# Fitting a minibinder to a sigma-70 factor

How can a small helical protein match a surface that mixes greasy side chains, hydroxyl groups and positively charged lysines? That is the problem posed by this site on a sigma-70 family RNA polymerase sigma factor from Thalassobacillus. Every structure and binding outcome here is computed from a model rather than measured.

Target sequence: MSITFEARLRQYKLMLNKFISKYPLLEKEDLYQEGLIVLYECMQNHNESLSSFTTYYYMKLNYHFLDLHRQNQKQIRLTKKLRIQSSVSVPLPSFDRFLMDDILQLLTPKQAKWFHYHILENRSYPEIATLENTTIDAIKGWAREAKKKIAVLLRTYEK

Starting binder, 81 residues: SLEELLRELVRQVEIHESLTDLSPDMAEQVAQWISDSEAVIAEYERARASGDFPPDLRAKLELQVSLADDLLDMIEEDANQ

Computed backbone of the complex, before any changes:
């Protein structure tokens, strides 16, 4: 029953490319990297009782790329992630364990904390800053560097 | 209305699907969109009958309409592969 990241990427690559084409003023490679991360996040957090994966991923891409566009246009520090409330319990597929292990091997301990709290537990940066007794700016730094590493790894599944 | 537009888009997607040999992956996405769209339409009909409109209902309709426009383009692009 498990779906690999490779299979999901093949399935939704057309949708991702369609979204990227809507924002021609943003860097396409950056949008693609962001879209891969959104796909992985959706695979971890999707609640089938609320919507199909197609609708869920489309919604998450839509909100995320809109936020990126707004940040680019207004130079406003948008800290609000699009919050699509899903069930509190999201079982992780067993086949994703190998990809998760690969991701965690790339990350420093602080970056791994960001990945765990934000990606796996869906916590906001202010919450993480409180939990780790640090600043939101520090969390943003961990996130920025972690996203670069994860995107490189995820691109190896592009074929 | 937005609900009437979504009903028409469901018909248009079903017609394009019937005229196009879709890959299994695209066919699954289309089926999922149709099912979700019919669920949102049904939610709208219940809200109209009860007079109690959930605050997120318009956003759900708008999402399905936006996805339909992209899906029609994706169906055509898939057929060219």
């Amino acid at each position: 029953m498990s779906i690999t990241f490779e299979a999901r990427l093949r399935q939704y690559k057309l949708m991702l490319n369609k979204f990227i084409s809507k924002y021609p003023l943003l860097e396409k490679e950056d949008l693609y990297q962001e879209g891969l991360i959104v796909l992985y996040e959706c695979m971890q957090n999707h609640n089938e009782s609320l919507s199909s994966f197609t609708t869920y991923y489309y919604m998450k891409l839509n909100y995320h790329f809109l936020d990126l566009h707004r940040q680019n246009q207004k130079q406003i520090r948008l800290t609000k992630k699009l919050r699509i409330q899903s069930s509190v319990s999201v079982p992780l597929p067993s086949f994703d364990r190998f990809l998760m292990d690969d991701i965690l091997q790339l990350l420093t301990p602080k970056q791994a904390k960001w990945f765990h709290y934000h990606i796996l537990e869906n916590r906001s940066y202010p919450e993480i800053a409180t939990l780790e007794n640090t600043t939101i700016d520090a969390i943003k730094g961990w996130a920025r560097e972690a996203k670069k590493k994860i995107a490189v790894l995820l691109r190896t599944y592009e074929k | 209305s937005l609900e009437e537009l979504l009903r028409e888009l469901v018909r248009q997607v079903e017609i394009h699907e019937s005229l196009t040999d879709l890959s299994p992956d695209m066919a699954e996405q289309v089926a999922q969109w149709i099912s979700d769209s019919e669920a949102v339409i049904a939610e709208y009909e219940r809200a109209r009958a009860s007079g109690d409109f959930p605050p997120d209902l318009r956003a759900k309709l708008e999402l399905q309409v936006s996805l339909a426009d992209d899906l029609l383009d994706m169906i055509e692009e898939d057929a060219n592969q």

The binder meets the target with its second and third helices. Each design is made from, and compared with, the best design so far. Residues belong to the binder unless labelled as the target's.

## 1. Q29M and V65I

What do methionine at 29 and isoleucine at 65 do?

Result: Predicted affinity rises, and both changes are kept. On helix 2, Q29 hydrogen-bonds to the backbone of target Q11. M29 instead rests against that residue, still touching target Y12 and T54. Position 65 makes no lasting contact, but neither change is tested alone.

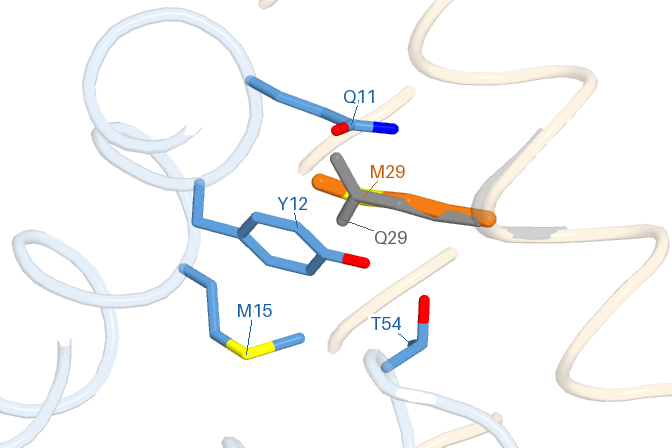
Q29M beside target Q11, Y12 and T54, with the old side chain gray, the new one orange and target residues blue. Only one of the repeated predictions is pictured each time, with dashes for its possible hydrogen bonds; the text follows the consensus of the predictions, so the two can differ.

## 2. D25Q and M74L

What if D25 loses its charge and M74 becomes leucine?

Result: Predicted affinity falls sharply, so both are discarded. D25 had touched target Q11, while M74, on helix 3, covered target L14 and M15. The new design cannot be placed reliably, leaving the cause open.

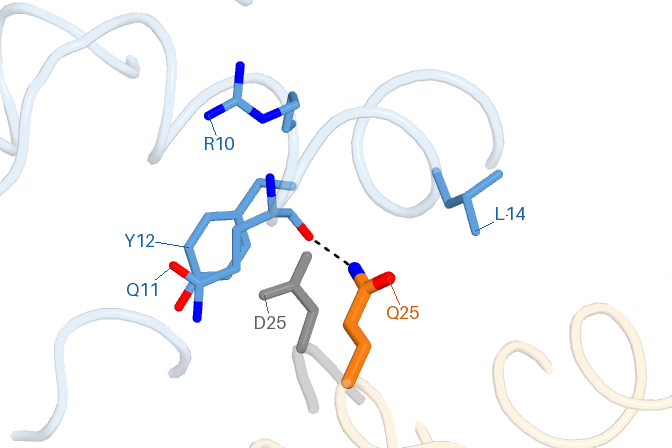
D25Q near target R10, Q11 and Y12.

## 3. E28H, M29K, L63F and D70W

Does the site suit fewer acids and more rings?

Result: The design scores far below the best design so far and is dropped. Its binding position is uncertain. The changes disturb E28's hydrogen bond to target Q11, the packing of M29 and L63, and D70's salt bridge to target K22, any of which could matter.

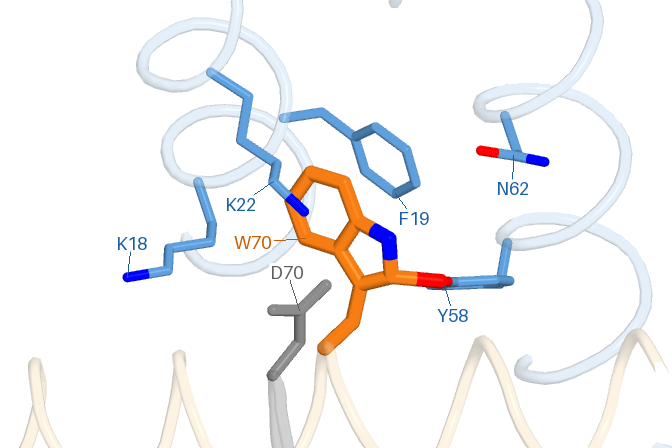
D70W near target K18, K22 and Y58.

## 4. M29E, Q32R, D36E and E77V

What follows from rearranging the binder's charges?

Result: A large predicted loss, and nothing is kept. Previously, Q32 hydrogen-bonded to target Y12 and T54, D36 to target S52 and T55, and E77 touched target L14. No dependable complex emerges to show what replaces these contacts.

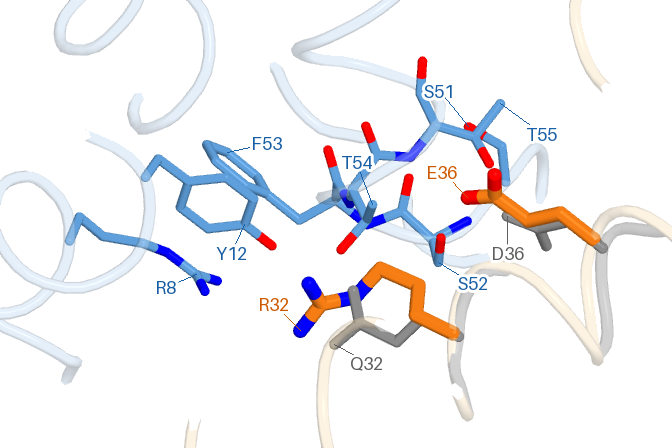
Q32R and D36E, laid onto the earlier design's pose, near target Y12, S52, T54 and T55.

## 5. L67F and D70G

How does helix 3 fare with a ring at 67 and glycine at 70?

Result: It yields a design expected to be a much weaker binder, which is set aside. L67 and D70 both lay against target Y58. Glycine removes a carboxylate and can destabilize a helix, though without a reliable pose this explanation is tentative.

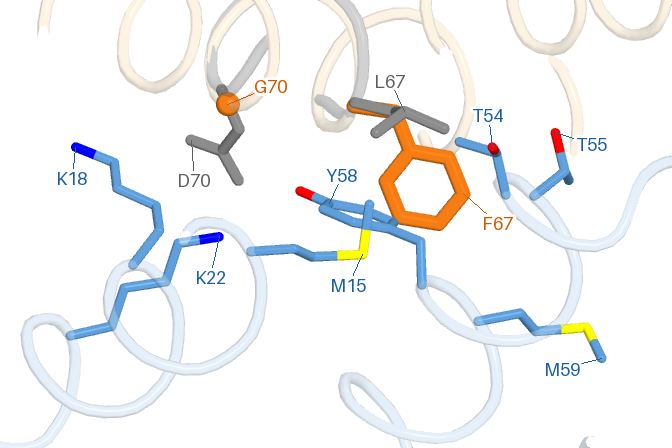
L67F and D70G, laid onto the earlier design's pose, near target K18, K22 and Y58.

## 6. D36E

Does one extra methylene at 36 matter?

Result: Predicted affinity decreases greatly, so D36 stays. Glutamate retains hydrogen bonds to target S52 and T55, but its packing shifts from target S52 to S51 and T55. Elsewhere, E77 leaves target L14. The longer acid may keep its bonds only by displacing the binder.

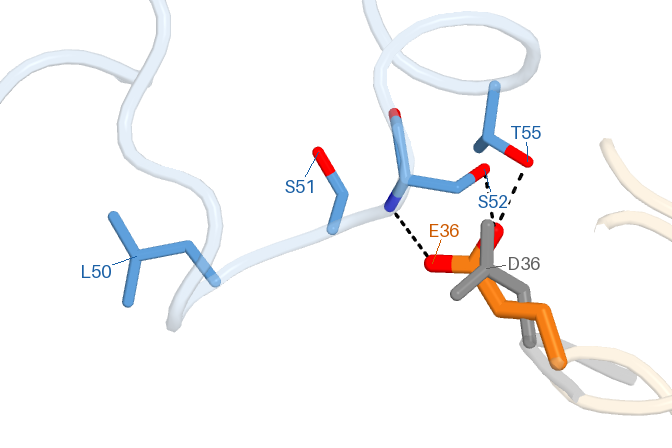
D36E beside target S51, S52 and T55.

## 7. Q32D

What happens with a short acid at 32?

Result: A predicted gain, and D32 is carried forward. It gives up glutamine's hydrogen bonds to target Y12 and T54 but still touches target S52, while D36 gains contact with target S51. Helix 2 may settle better against this target loop, although the contacts do not fully explain the gain.

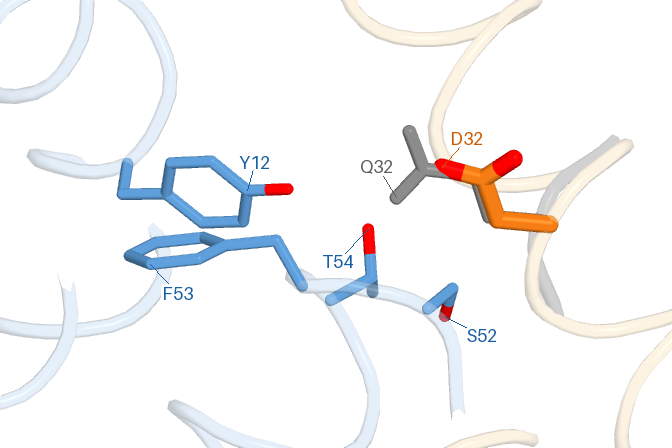
Q32D beside target Y12, S52 and T54.

## 8. D25N, L63F, D73L and D78N

What if three aspartates turn neutral and position 63 turns aromatic?

Result: Predicted affinity falls steeply, and all four changes are rejected. L73 still touches target K18 but cannot form D73's salt bridge. F63 keeps target Y58 while exchanging target M59 for N62, and both asparagines retain the old contacts. Lost charge pairing is plausible as a cause, but so is altered packing.

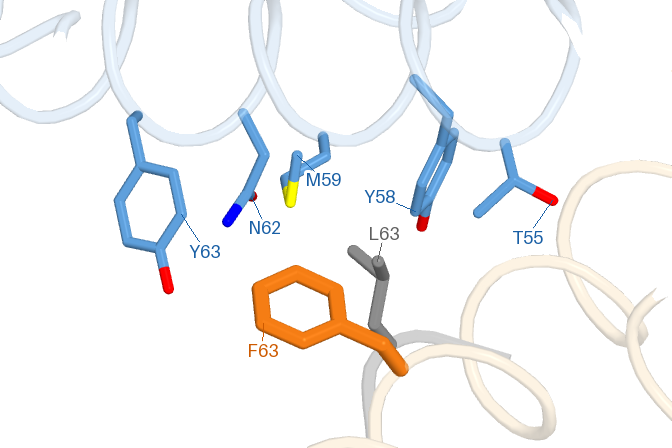
L63F among target Y58, M59 and N62.

## 9. A27R, W33F, E38Q and L72R

What comes of adding two arginines, shrinking a ring and removing an acid?

Result: Predicted affinity increases, making this the best design so far. None of these positions steadily touches the target, before or after. D32 now lies against target T54, so the effect may be indirect, and no single change can take the credit.

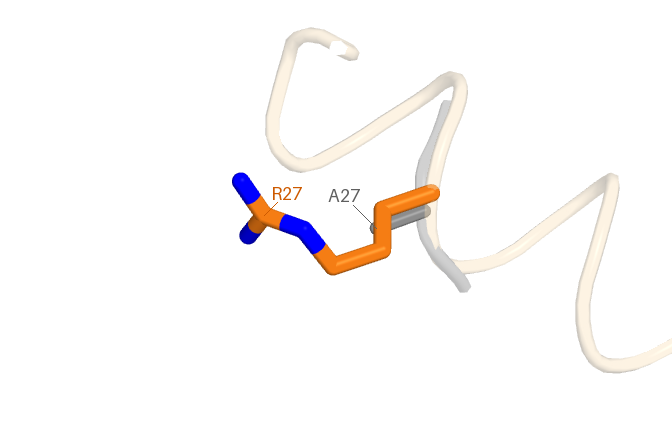
A27R, with no target residue close enough to draw.

## 10. D32E

Does the acid's length matter at 32?

Result: Predicted affinity is about unchanged, and D32 remains. Both acids touch target S52 and hydrogen-bond to target T54. Glutamate also reaches the latter's backbone, with no evident benefit.

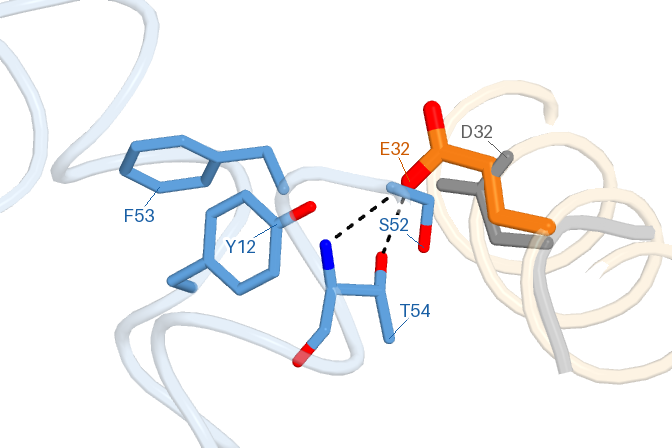
D32E beside target S52 and T54.

## 11. D32G, R48F, F53Y and A59P

What if position 32 loses its side chain alongside three other changes?

Result: The design scores about level and is not adopted. G32 only grazes target S52 and T55, and the other changed positions make no persistent contact. E28 gains a salt bridge to target R8, and L67 reaches target T54 and T55, which may compensate.

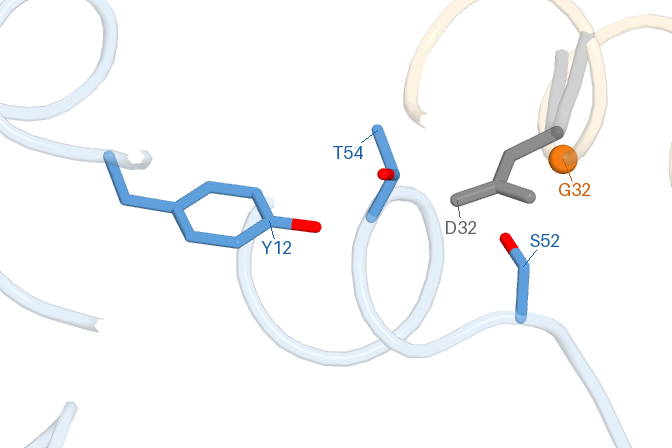
D32G near target Y12, S52 and T54.

## 12. D32V, L63S, Q64S and Q81M

How do two serines combine with valine at 32 and a terminal methionine?

Result: The predicted loss is large, and the changes are dropped. No trustworthy pose is found. Serines may be too short to replace L63's packing against target Y58 and M59 or Q64's hydrogen bond to target T55, but their effect is not isolated.

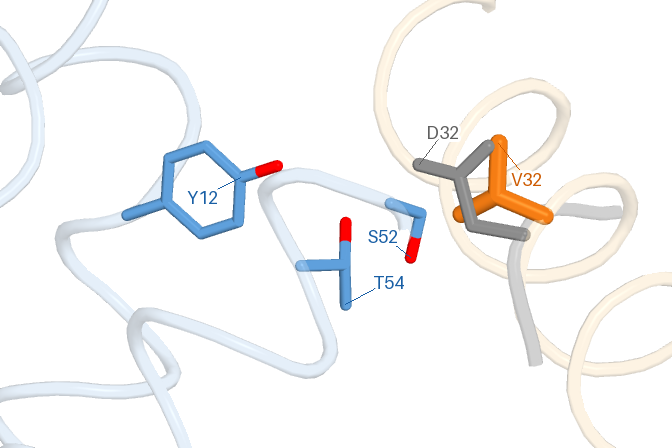
D32V near target Y12, S52 and T54.

## 13. D70Q

What does a neutral amide do at 70?

Result: The design is expected to be a far weaker binder, so D70 stays. The salt bridge to target K22 becomes a hydrogen bond, and the hydrogen bond to target Y58 disappears. Target K18 also switches partners from D73 to E77. A short carboxylate seems to hold this region in register.

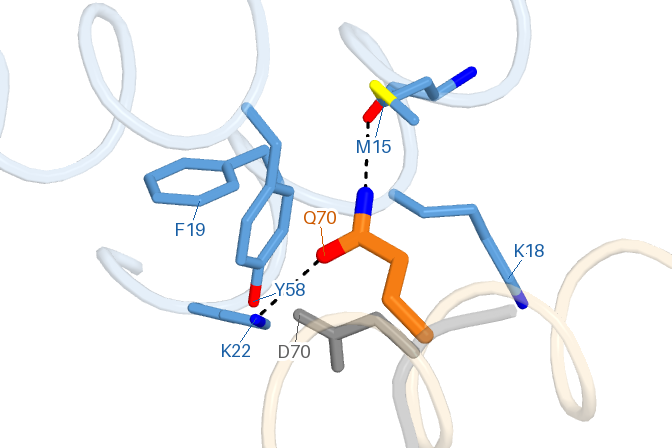
D70Q among target M15, K18, K22 and Y58.

## 14. M29T, Q64M, L67Q and M74V

What follows from reshuffling polar and greasy side chains?

Result: Predicted affinity decreases sharply, and nothing carries forward. T29 and Q67 hydrogen-bond to target Q11 and T55, respectively, but E28 and position 64 lose their bonds to those same partners. V74 still covers target L14 and M15. The new polar groups may merely displace existing bonds while reducing hydrophobic packing.

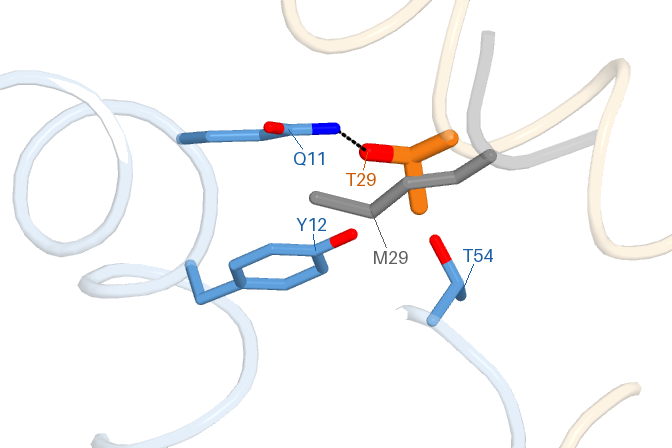
M29T beside target Q11, Y12 and T54.

## 15. L67F

How does phenylalanine at 67 fare alone?

Result: Predicted affinity holds roughly steady, and L67 is retained. The ring keeps target Y58 and adds target M15 and T54. However, D25 and M29 stop packing against target Q11, and S66 against target Y58, perhaps cancelling the benefit. This points to D70G as the likelier problem in design 5.

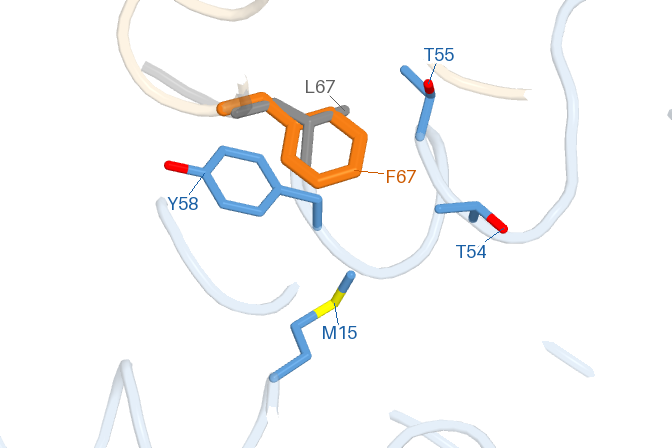
L67F among target M15, T54 and Y58.

## 16. D32V and L67F

What if that ring is paired with valine at 32?

Result: The pair scores below the best design so far and is discarded. F67 makes the same contacts as in design 15. V32 touches target T54 without hydrogen-bonding and leaves target S52, while E28 loses its bond to target Q11. Since L67F alone is neutral, a branched, greasy residue probably suits this hydroxyl-rich spot poorly.

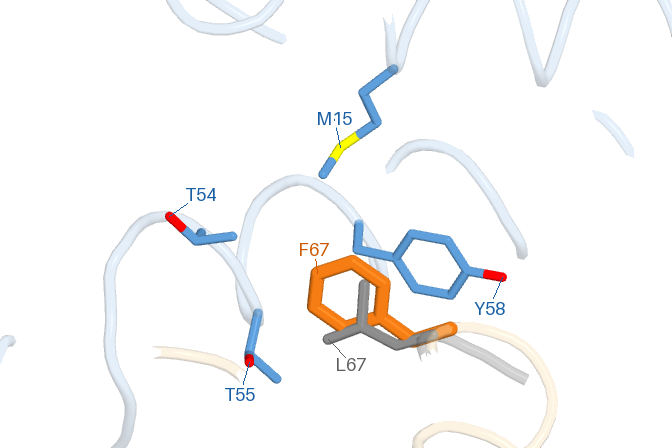
L67F near target M15, T54, T55 and Y58.

## 17. M29Q and Q38E

What happens when 29 and 38 return to their starting residues?

Result: There is no clear predicted gain or loss, so M29 and Q38 stay. Q29 recovers its bond to the backbone of target Q11, and position 38 still makes no steady contact. Methionine therefore seems dispensable here, though the paired change could mask an effect.

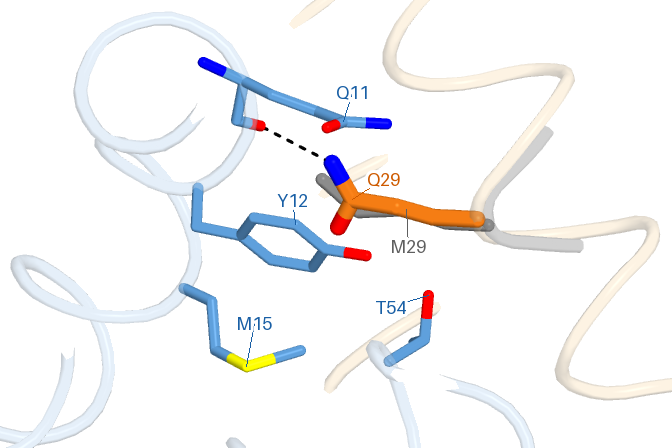
M29Q beside target Q11, Y12 and T54.

## What this target wants from a binder

Design 9 is the overall best, with predicted affinity far above the start and a confidently modelled interface. It carries A27R, Q29M, Q32D, W33F, E38Q, V65I and L72R.

Final sequence: SLEELLRELVRQVEIHESLTDLSPDMREMVADFISDSQAVIAEYERARASGDFPPDLRAKLELQISLADDLRDMIEEDANQ

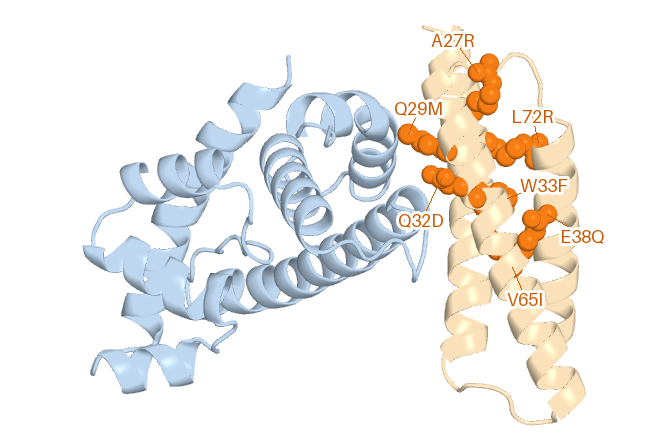
The final complex, with the target pale blue, the binder pale orange and side chains that differ from the start as orange spheres.

The predictions most clearly favor two aspartates: D36 against target S52 and T55, and D70 against target K22 and Y58. Lengthening the first to glutamate or replacing the second with glutamine brings a large predicted loss. Position 32 is more forgiving. Aspartate scores above glutamine, while glutamate, or glycine amid other changes, does about as well as aspartate. Valine appears unfavorable.

The modelled interface also rests on hydrophobic side chains: L63 against target Y58 and M59, leucine or phenylalanine at 67 against target Y58, and M74 against target L14 and M15. Around them, E28 and Q64 supply hydrogen bonds, D73 pairs with target K18, and either methionine or glutamine seems to serve at 29. Most of this evidence comes from combined changes, so it is less certain. Overall, the predictions favor keeping acids opposite the target's lysines and avoiding polar replacements for the leucines of helix 3 that face target Y58.